The target is SprT-like domain-containing protein, and the binder is a minibinder of 65 residues.

Target sequence: MRDFPTSKRHKTTESDSKSDDEEPTFSDSMTDAELEAAIREYQEWVAENYPLDITLEGIPVDISTRLKRTAGKVSHIRGSDNVKRIRYAKKAYQKWGWEKFAETIRHELIHVHTIQNHQTGGHGRLFKAKVPDLDTTRHCESFASDDAKYKLFCTGCGTKVAEYFKKCKTVKNPDRYRSKCCKESLRVETQ

Starting binder sequence, the first parent sequence: ESLEERMARAASILRANGITVYETRAISEDSFDVYATFYSEDALDDALDALTLEGFDWYFAEEPQ

Structure prediction before any mutation:
């Protein structure tokens, strides 16, 4: 008999729970308490089902109402394996819904991995090596994309492929670059 | 924009958001550290958010104590 004193009873307690490895999904309209619980449950599932070597026990997780452009943040002690906190933007969840927000969770867990195994953060070589394996992106931490001054679109399919707040070389010379999706030229929209 | 200009701009953004920057240090030809103190995690979040808005690819760590 298994006892789940604080867990919702919606888990797979009624059948062969040991064989259930389906990715959990959650509502787009959860309360803060529900969201925090969902984040912790999803983090554990990712740790078990993605190629990460991490320990989540003892790492505080919370929701920030202050972050308006940054979707997540991992705090650590520089030069150590000590992950102090994982913080997620409530506004990113509200804007994106669970599925896109879950991409952010996977992104932040790469930081936990690099800190705990390599004592380094940031988006350098070690982080980038994990991005394809975690079904996430290096830059998903920014959710202020509607506020970006420059947006680049694939001319083949119309998909937004990049955005910038400043006029960088890609914005200045879009003809020199091609989209990854269609290998077509880029179109710049200035907001 | 040169590295020196990026360092100065990042420090300026942090200072405008209530962060006390006491040192900037070039690490490579395209990266640098900013050393600062902050009075709360909310203040830090606001300031880091401002860096995000300005397109900086920042990474946050606390100094060992």
């Amino acid at each position: 008999m298994r006892d789940f004193p604080t867990s919702k009873r919606h888990k797979t307690t009624e059948s062969d729970s040991k064989s259930d490895d389906e990715e959990p999904t959650f509502s787009d309209s959860m309360t803060d308490a529900e969201l925090e619980a969902a984040i912790r449950e999803y983090q554990e599932w990712v740790a078990e089902n993605y190629p990460l070597d991490i320990t989540l026990e003892g790492i505080p997780v919370d929701i920030s109402t202050r972050l308006k452009r940054t979707a997540g943040k991992v705090s650590h002690i520089r030069g150590s394996d000590n992950v102090k906190r994982i913080r997620y933007a409530k506004k990113a969840y509200q804007k994106w819904g669970w599925e896109k927000f879950a991409e952010t969770i996977r992104h932040e867990l790469i930081h936990v991995h690099t800190i705990q195994n390599h004592q380094t953060g940031g988006h350098g070589r070690l982080f980038k090596a994990k991005v394809p394996d975690l079904d996430t992106t290096r830059h998903c931490e920014s959710f202020a994309s509607d506020d970006a001054k420059y947006k680049l679109f694939c001319t083949g399919c119309g998909t937004k492929v990049a955005e910038y707040f400043k006029k960088c070389k890609t914005v200045k010379n879009p003809d020199r670059y091609r989209s990854k999706c269609c290998k077509e030229s880029l179109r710049v929209e200035t907001q | 924009e040169s590295l020196e200009e990026r360092m100065a701009r990042a420090a300026s953004i942090l200072r405008a958001n209530g962060i006390t920057v006491y040192e900037t240090r070039a690490i490579s030809e395209d990266s640098f550290d900013v050393y600062a103190t902050f009075y709360s995690e909310d203040a830090l979040d606001d300031a880091l958010d401002a860096l995000t808005l300005e397109g900086f690819d920042w990474y946050f760590a606390e100094e060992p104590q």

Every structure and every binding outcome described here is a computer prediction; none has been measured.

The first variant carries a single mutation, D42R, in the binder's second helix. It is predicted to bind much more weakly than the parent sequence, which therefore stays as it is. In the parent, D42 lies against the target's R66, a loop residue, and its neighbors E41, D45 and D46 form salt bridges with K73, R85, R87 and R66. This part of the target is strongly basic. The mutation replaces a negative side chain with a positive one, so the likely problem is repulsion where there had been attraction. The model cannot place this variant with confidence, so its new contacts are unknown.

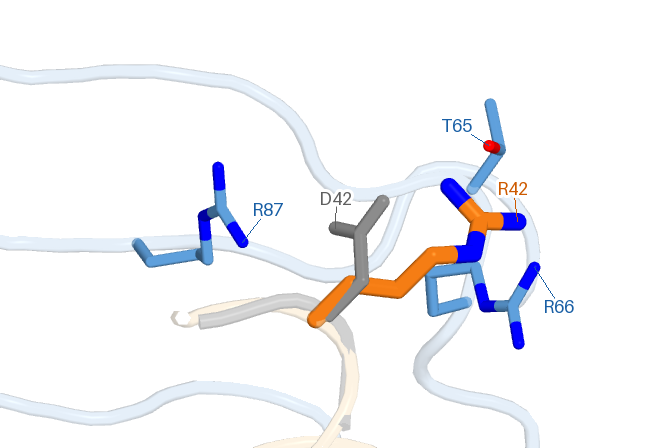
D42R on the binder, with the variant laid onto the parent's pose; the old side chain is gray, the new one orange, and the target's T65, R66 and R87 blue. These views use one predicted model apiece and draw its polar contacts as dashes; some don't hold up in repeat predictions, and the text doesn't count them.

The next variant combines three mutations: D45N and L48Y in the second helix, and E62D in the loop near the binder's C-terminus. It is predicted to bind much more weakly, and the parent sequence is kept. In the parent, D45 sits against the target's L67 and makes salt bridges with K73 and R87. L48 only grazes T70 and K73. E62 pairs with K84 through its side chain, while its backbone hydrogen-bonds with the backbone of H76 and R78. Asparagine is polar but uncharged, so D45N gives up the charge behind two salt bridges, which may contribute to the loss. E62D keeps its charge on a shorter side chain. With three changes made together and no reliable pose, the result cannot be assigned to any one of them.

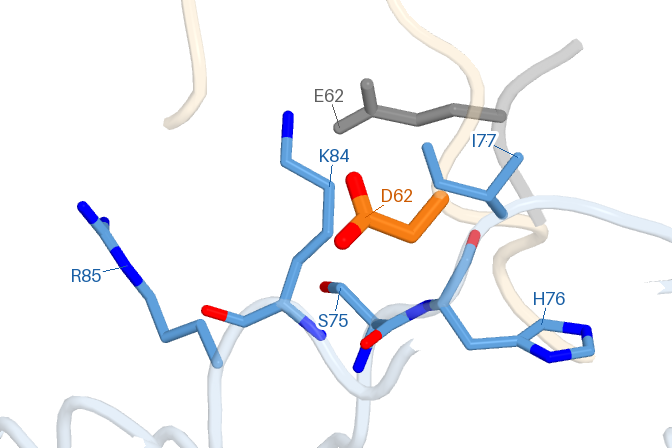
E62D on the binder, with the variant laid onto the parent's pose, near the target's S75, H76, I77, K84 and R85.

A single mutation follows in the same C-terminal loop: Y59H. This variant is predicted to bind more tightly than the parent sequence, and it becomes the new parent. Y59 rests against G121 and G122, two glycines in a target loop, and H59 rests against the same pair. The listed contacts are therefore unchanged and do not explain the gain. What can be said is that histidine is smaller and more polar than tyrosine but still aromatic, and that this spot accepts it.

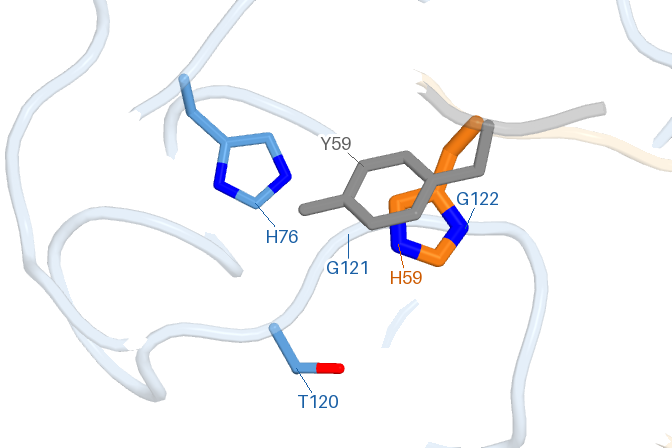
Y59H on the binder, beside the target's H76, T120, G121 and G122.

The next variant returns to the second helix with one mutation, D45K. It is predicted to bind much more weakly, so Y59H remains the parent sequence. Here the change at position 45 stands alone. D45 touches L67 and forms salt bridges with K73 and R87, and lysine brings a positive charge to those two positive residues. Repulsion is the probable cause, as with D42R one helical turn earlier. Again the model offers no trustworthy pose, so the fate of the individual contacts is unknown.

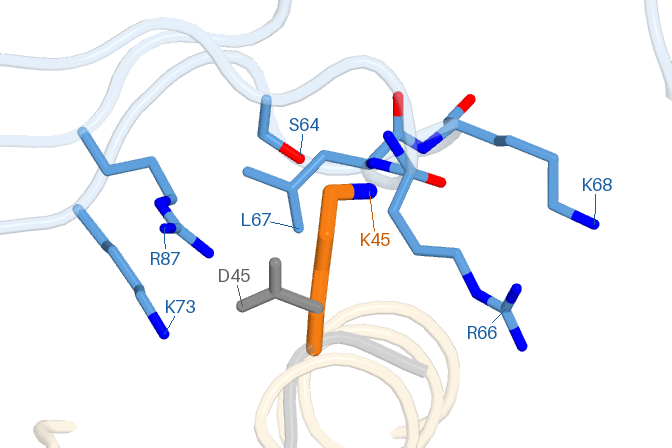
D45K on the binder, with the variant laid onto the parent's pose, among the target's S64, R66, L67, K68, K73 and R87.

Next comes F60V, in the loop that runs along the target's strand residues S75 and H76. The variant is predicted to bind about as tightly as the parent sequence, which is not replaced. F60 covers S75 with its side chain. V60 still covers S75, and its backbone now hydrogen-bonds with the backbone of H76. Elsewhere, D42 gains a salt bridge with R87 while E41 loses one with the same residue, and A61 no longer touches H76. These gains and losses may roughly cancel. Valine is much smaller than phenylalanine, yet it is still a hydrophobic side chain large enough to reach S75.

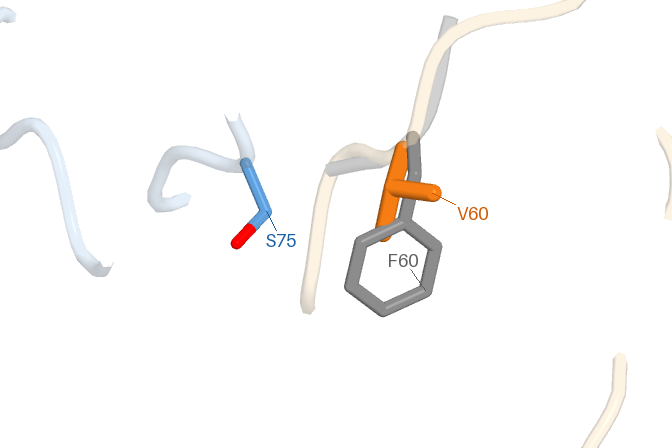
F60V on the binder, facing the target's S75.

L53M, near the end of the second helix, is the next mutation. Its predicted binding is about the same as the parent's, and the parent sequence stands. L53 touches R69 and F165, both in target loops. M53 keeps the contact with F165 but loses the one with R69. Leucine and methionine are both hydrophobic and similar in size, which probably explains why the exchange costs so little.

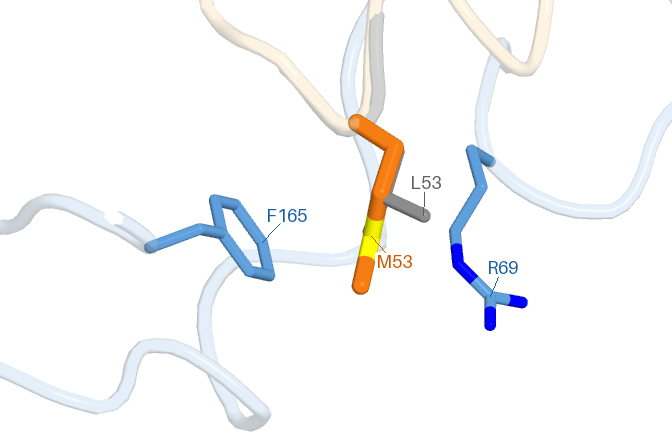
L53M on the binder, with the parent laid onto the variant's pose, near the target's R69 and F165.

Another triple variant joins D49R in the second helix to E63A and P64I in the C-terminal loop. It is predicted to bind much more weakly, and the parent sequence is retained. D49 is among the best-connected residues of the parent: it touches L67, K68 and R69, its side chain hydrogen-bonds to the backbone of K68, R69 and T70, and it also hydrogen-bonds to the side chain of T70. E63 makes a salt bridge with R78, and P64 sits on I77. D49R places a positive charge beside K68 and R69, a plausible source of harm, while E63A removes a salt bridge. Still, the three changes are not separated here, and the model has no firm pose to show what each one does.

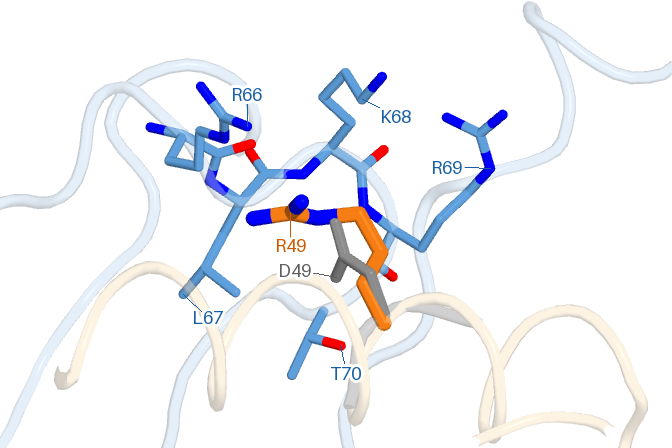
D49R on the binder, with the variant laid onto the parent's pose, against the target's R66, L67, K68, R69 and T70.

The next variant also has three mutations, D45E, L53Y and E63D. It is predicted to bind about as tightly as the parent sequence, which is kept. E45 retains the contact with L67 and the salt bridges with K73 and R87, and adds a hydrogen bond to S64. Y53 keeps R69 but loses F165. D63 preserves the salt bridge with R78. Around them, D42 gains a salt bridge with R66, while E41 loses both its contact and its salt bridge with R87. Two of the three mutations conserve the negative charge, which probably helps to hold the interface together, although compensating effects among the three cannot be ruled out.

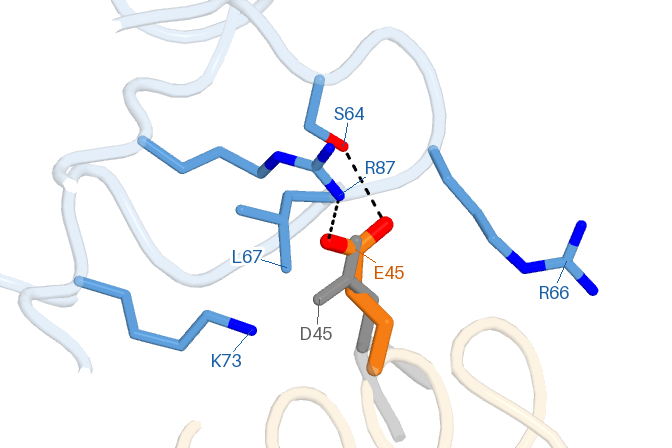
D45E on the binder, near the target's S64, R66, L67, K73 and R87.

The following variant combines I19L, in a loop far from the interface, with F60V and E63L. It is predicted to bind more tightly than the parent sequence and becomes the new parent. Position 19 has no lasting contact with the target before or after. V60 covers S75 and regains the backbone pairing with H76 seen when F60V was tried alone. L63 gives up the salt bridge with R78 and only brushes against it, but R78 is not abandoned: D33 now forms a salt bridge with it and Y35 a hydrogen bond. E41 gains contact with R85 and loses its salt bridge with R87, and A61 loses H76. Since F60V alone left predicted binding about the same, the gain probably needs I19L, E63L or the combination; which of these matters is unresolved.

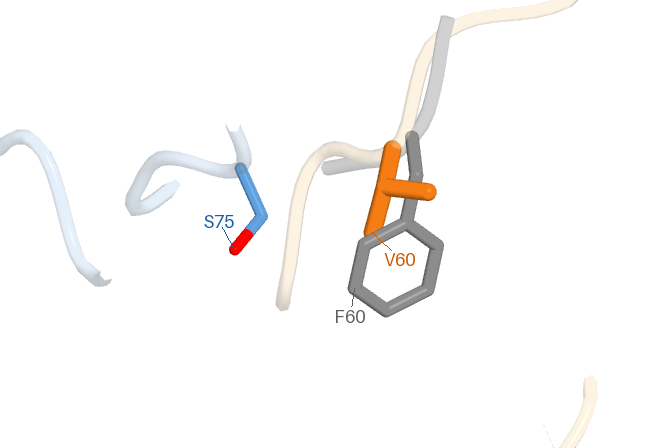
F60V on the binder, facing the target's S75, in the variant that also carries I19L and E63L.

Three neighboring loop positions change together in the next variant: A61E, E62R and P64A. It is predicted to bind much more weakly, so the parent sequence does not change. In the parent, A61 touches R78, E62 forms a salt bridge with K84 along with backbone hydrogen bonds to H76 and R78, and P64 sits on I77. E62R sets a positive charge near K84, so repulsion may well play a part. A61E adds a negative charge near R78 but also a much larger side chain, and P64A trims the surface over I77. The pose is uncertain, and the blame cannot be divided among the three.

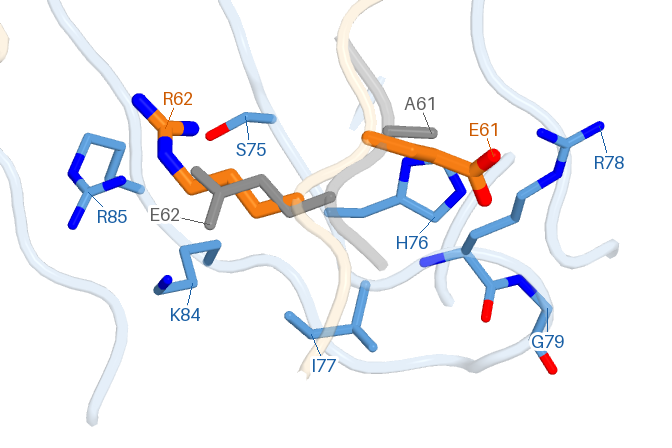
A61E and E62R on the binder, with the variant laid onto the parent's pose, near the target's S75, H76, I77, R78, G79, K84 and R85.

A61Y tests position 61 by itself. This variant is predicted to bind more weakly than the parent sequence, which is retained. A61 touches R78; Y61 touches both R78 and H76. The larger side chain thus gains a contact while predicted binding falls, so the contacts do not explain the result. One possibility is that tyrosine is simply too bulky for a place that suits alanine.

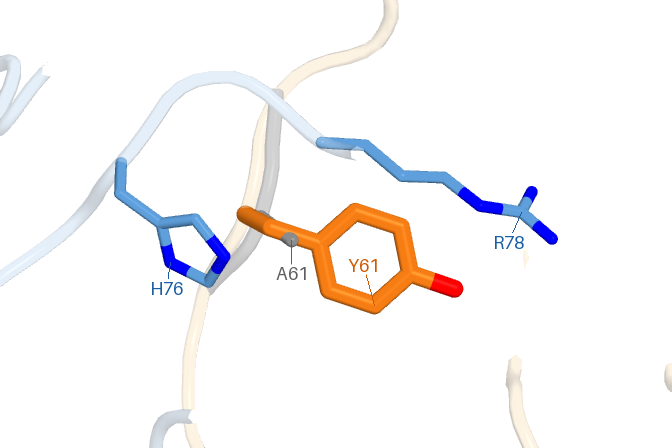
A61Y on the binder, beside the target's H76 and R78.

The next mutation, D42Y, returns to a position already seen with arginine. The variant is predicted to bind more weakly, and the parent sequence remains. In the current parent, D42 touches R66 and forms a salt bridge with R87. Y42 still touches R66, but it has no charge with which to pair with R87. E41 picks up a salt bridge with R87 yet loses its contact with R85, and the backbone pairing between V60 and H76 disappears. Loss of the negative charge is the likeliest reason, and the drop is smaller than the one predicted for D42R, which reversed the charge.

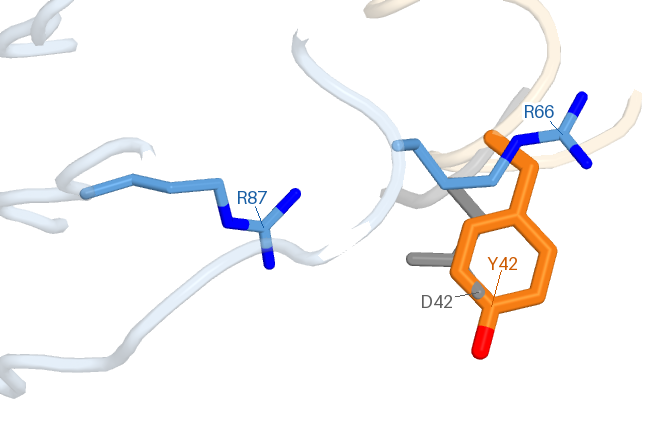
D42Y on the binder, near the target's R66 and R87.

T37P lies in a binder loop away from the target. It is predicted to bind more tightly than the parent sequence and is carried forward as the new parent. Neither T37 nor P37 has a lasting contact with the target. The one recorded change is a loss: the side chain of H59 no longer hydrogen-bonds to the backbone of G122. The contacts therefore give no reason for the improvement.

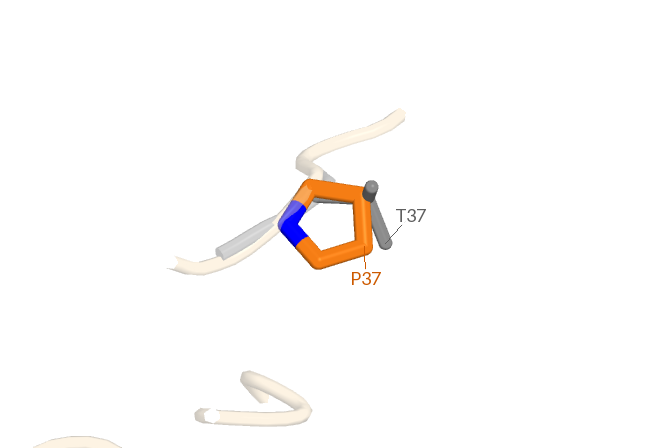
T37P on the binder, at a site with no target residue close enough to be drawn.

V60G comes next, at a position where phenylalanine and valine have both been seen. It is predicted to bind much more weakly, and the parent sequence is unchanged. V60 covers S75 and pairs through its backbone with H76. Glycine has no side chain to cover S75, which probably accounts for at least part of the loss. The model gives no dependable pose, so whether the backbone pairing survives is unknown.

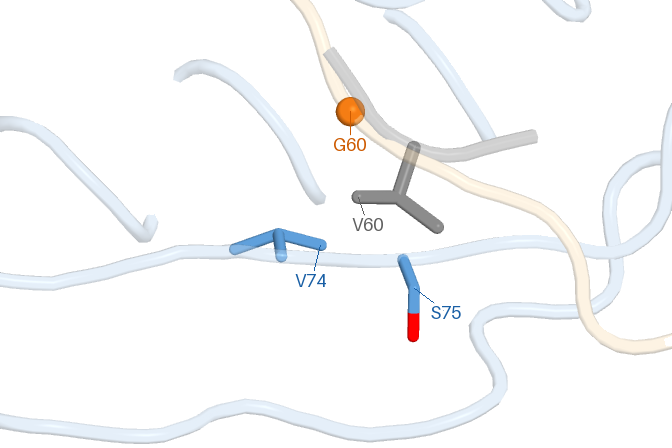
V60G on the binder, with the variant laid onto the parent's pose, near the target's V74 and S75.

P64I now appears without companions. The variant is predicted to bind much more weakly than the parent sequence, which is kept. P64 sits on I77, whereas I64 has no lasting contact with the target, and the whole pose shifts. Isoleucine is as hydrophobic as the residue it faces, so hydrophobicity alone is evidently not enough at this position. The contacts show what is lost but not why.

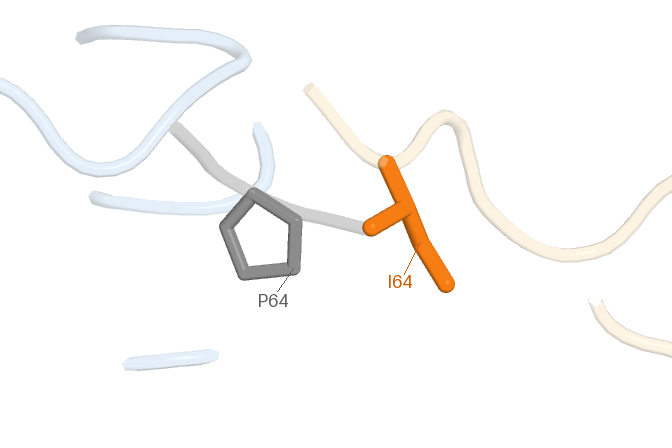
P64I on the binder, with the parent laid onto the variant's pose and no target residue close enough to be drawn.

G55D sits in the loop just after the second helix. It is predicted to bind about as tightly as the parent sequence, so it is not carried forward. Neither G55 nor D55 has a lasting contact with the target. The side chain of H59 regains its hydrogen bond to the backbone of G122, but with no clear predicted benefit.

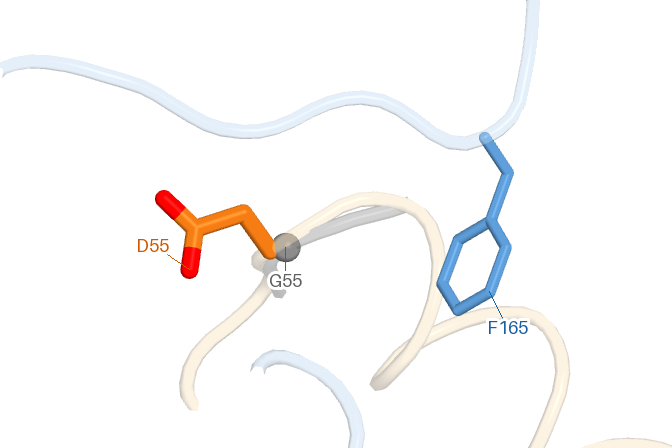
G55D on the binder, with the target's F165 nearby.

The best design is thus the parent carrying I19L, T37P, Y59H, F60V and E63L, and it is predicted to bind much more tightly than the starting binder.

Final binder sequence: ESLEERMARAASILRANGLTVYETRAISEDSFDVYAPFYSEDALDDALDALTLEGFDWHVAELPQ

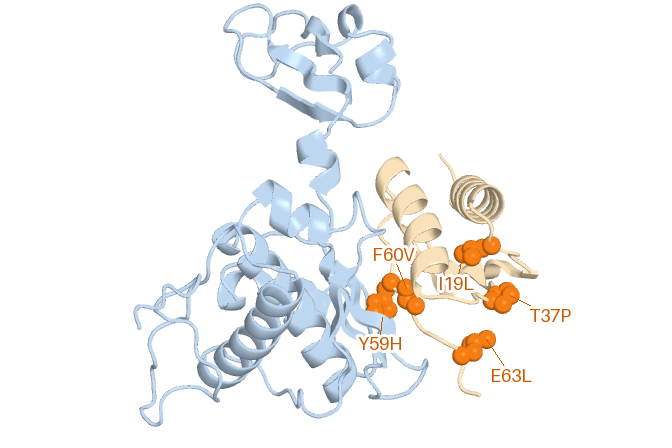
The whole final complex, with the target pale blue, the binder pale orange, and the side chains that differ from the start shown as orange spheres.

What this target wants, as far as the predictions show, is first of all negative charge on the binder's second helix. E41, D42, D45, D46 and D49 face a basic surface that includes R66, K68, R69, K73, R85 and R87. At 42, aspartate is favored over both tyrosine and arginine. At 45, lysine is strongly disfavored, while glutamate appears tolerable in company with other changes. D49 has many contacts, but its one replacement came with P64I, which is harmful alone, so its own importance remains likely rather than shown. Position 53 accepts leucine or methionine, and perhaps tyrosine.

The C-terminal loop needs fitted side chains. The predictions favor histidine over tyrosine at 59, a hydrophobic side chain such as valine or phenylalanine at 60, alanine over tyrosine at 61, and proline over isoleucine at 64. E62, which pairs with K84, is best left alone, though its mutations were never tested singly. The salt bridge from position 63 to R78 seems dispensable when D33 and Y35 can engage that arginine. Above all, avoid placing positive charge against the basic surface, removing the side chain at 60, or judging a mutation by its contacts alone: T37P helps without touching the target, and A61Y gains a contact yet is predicted to bind more weakly.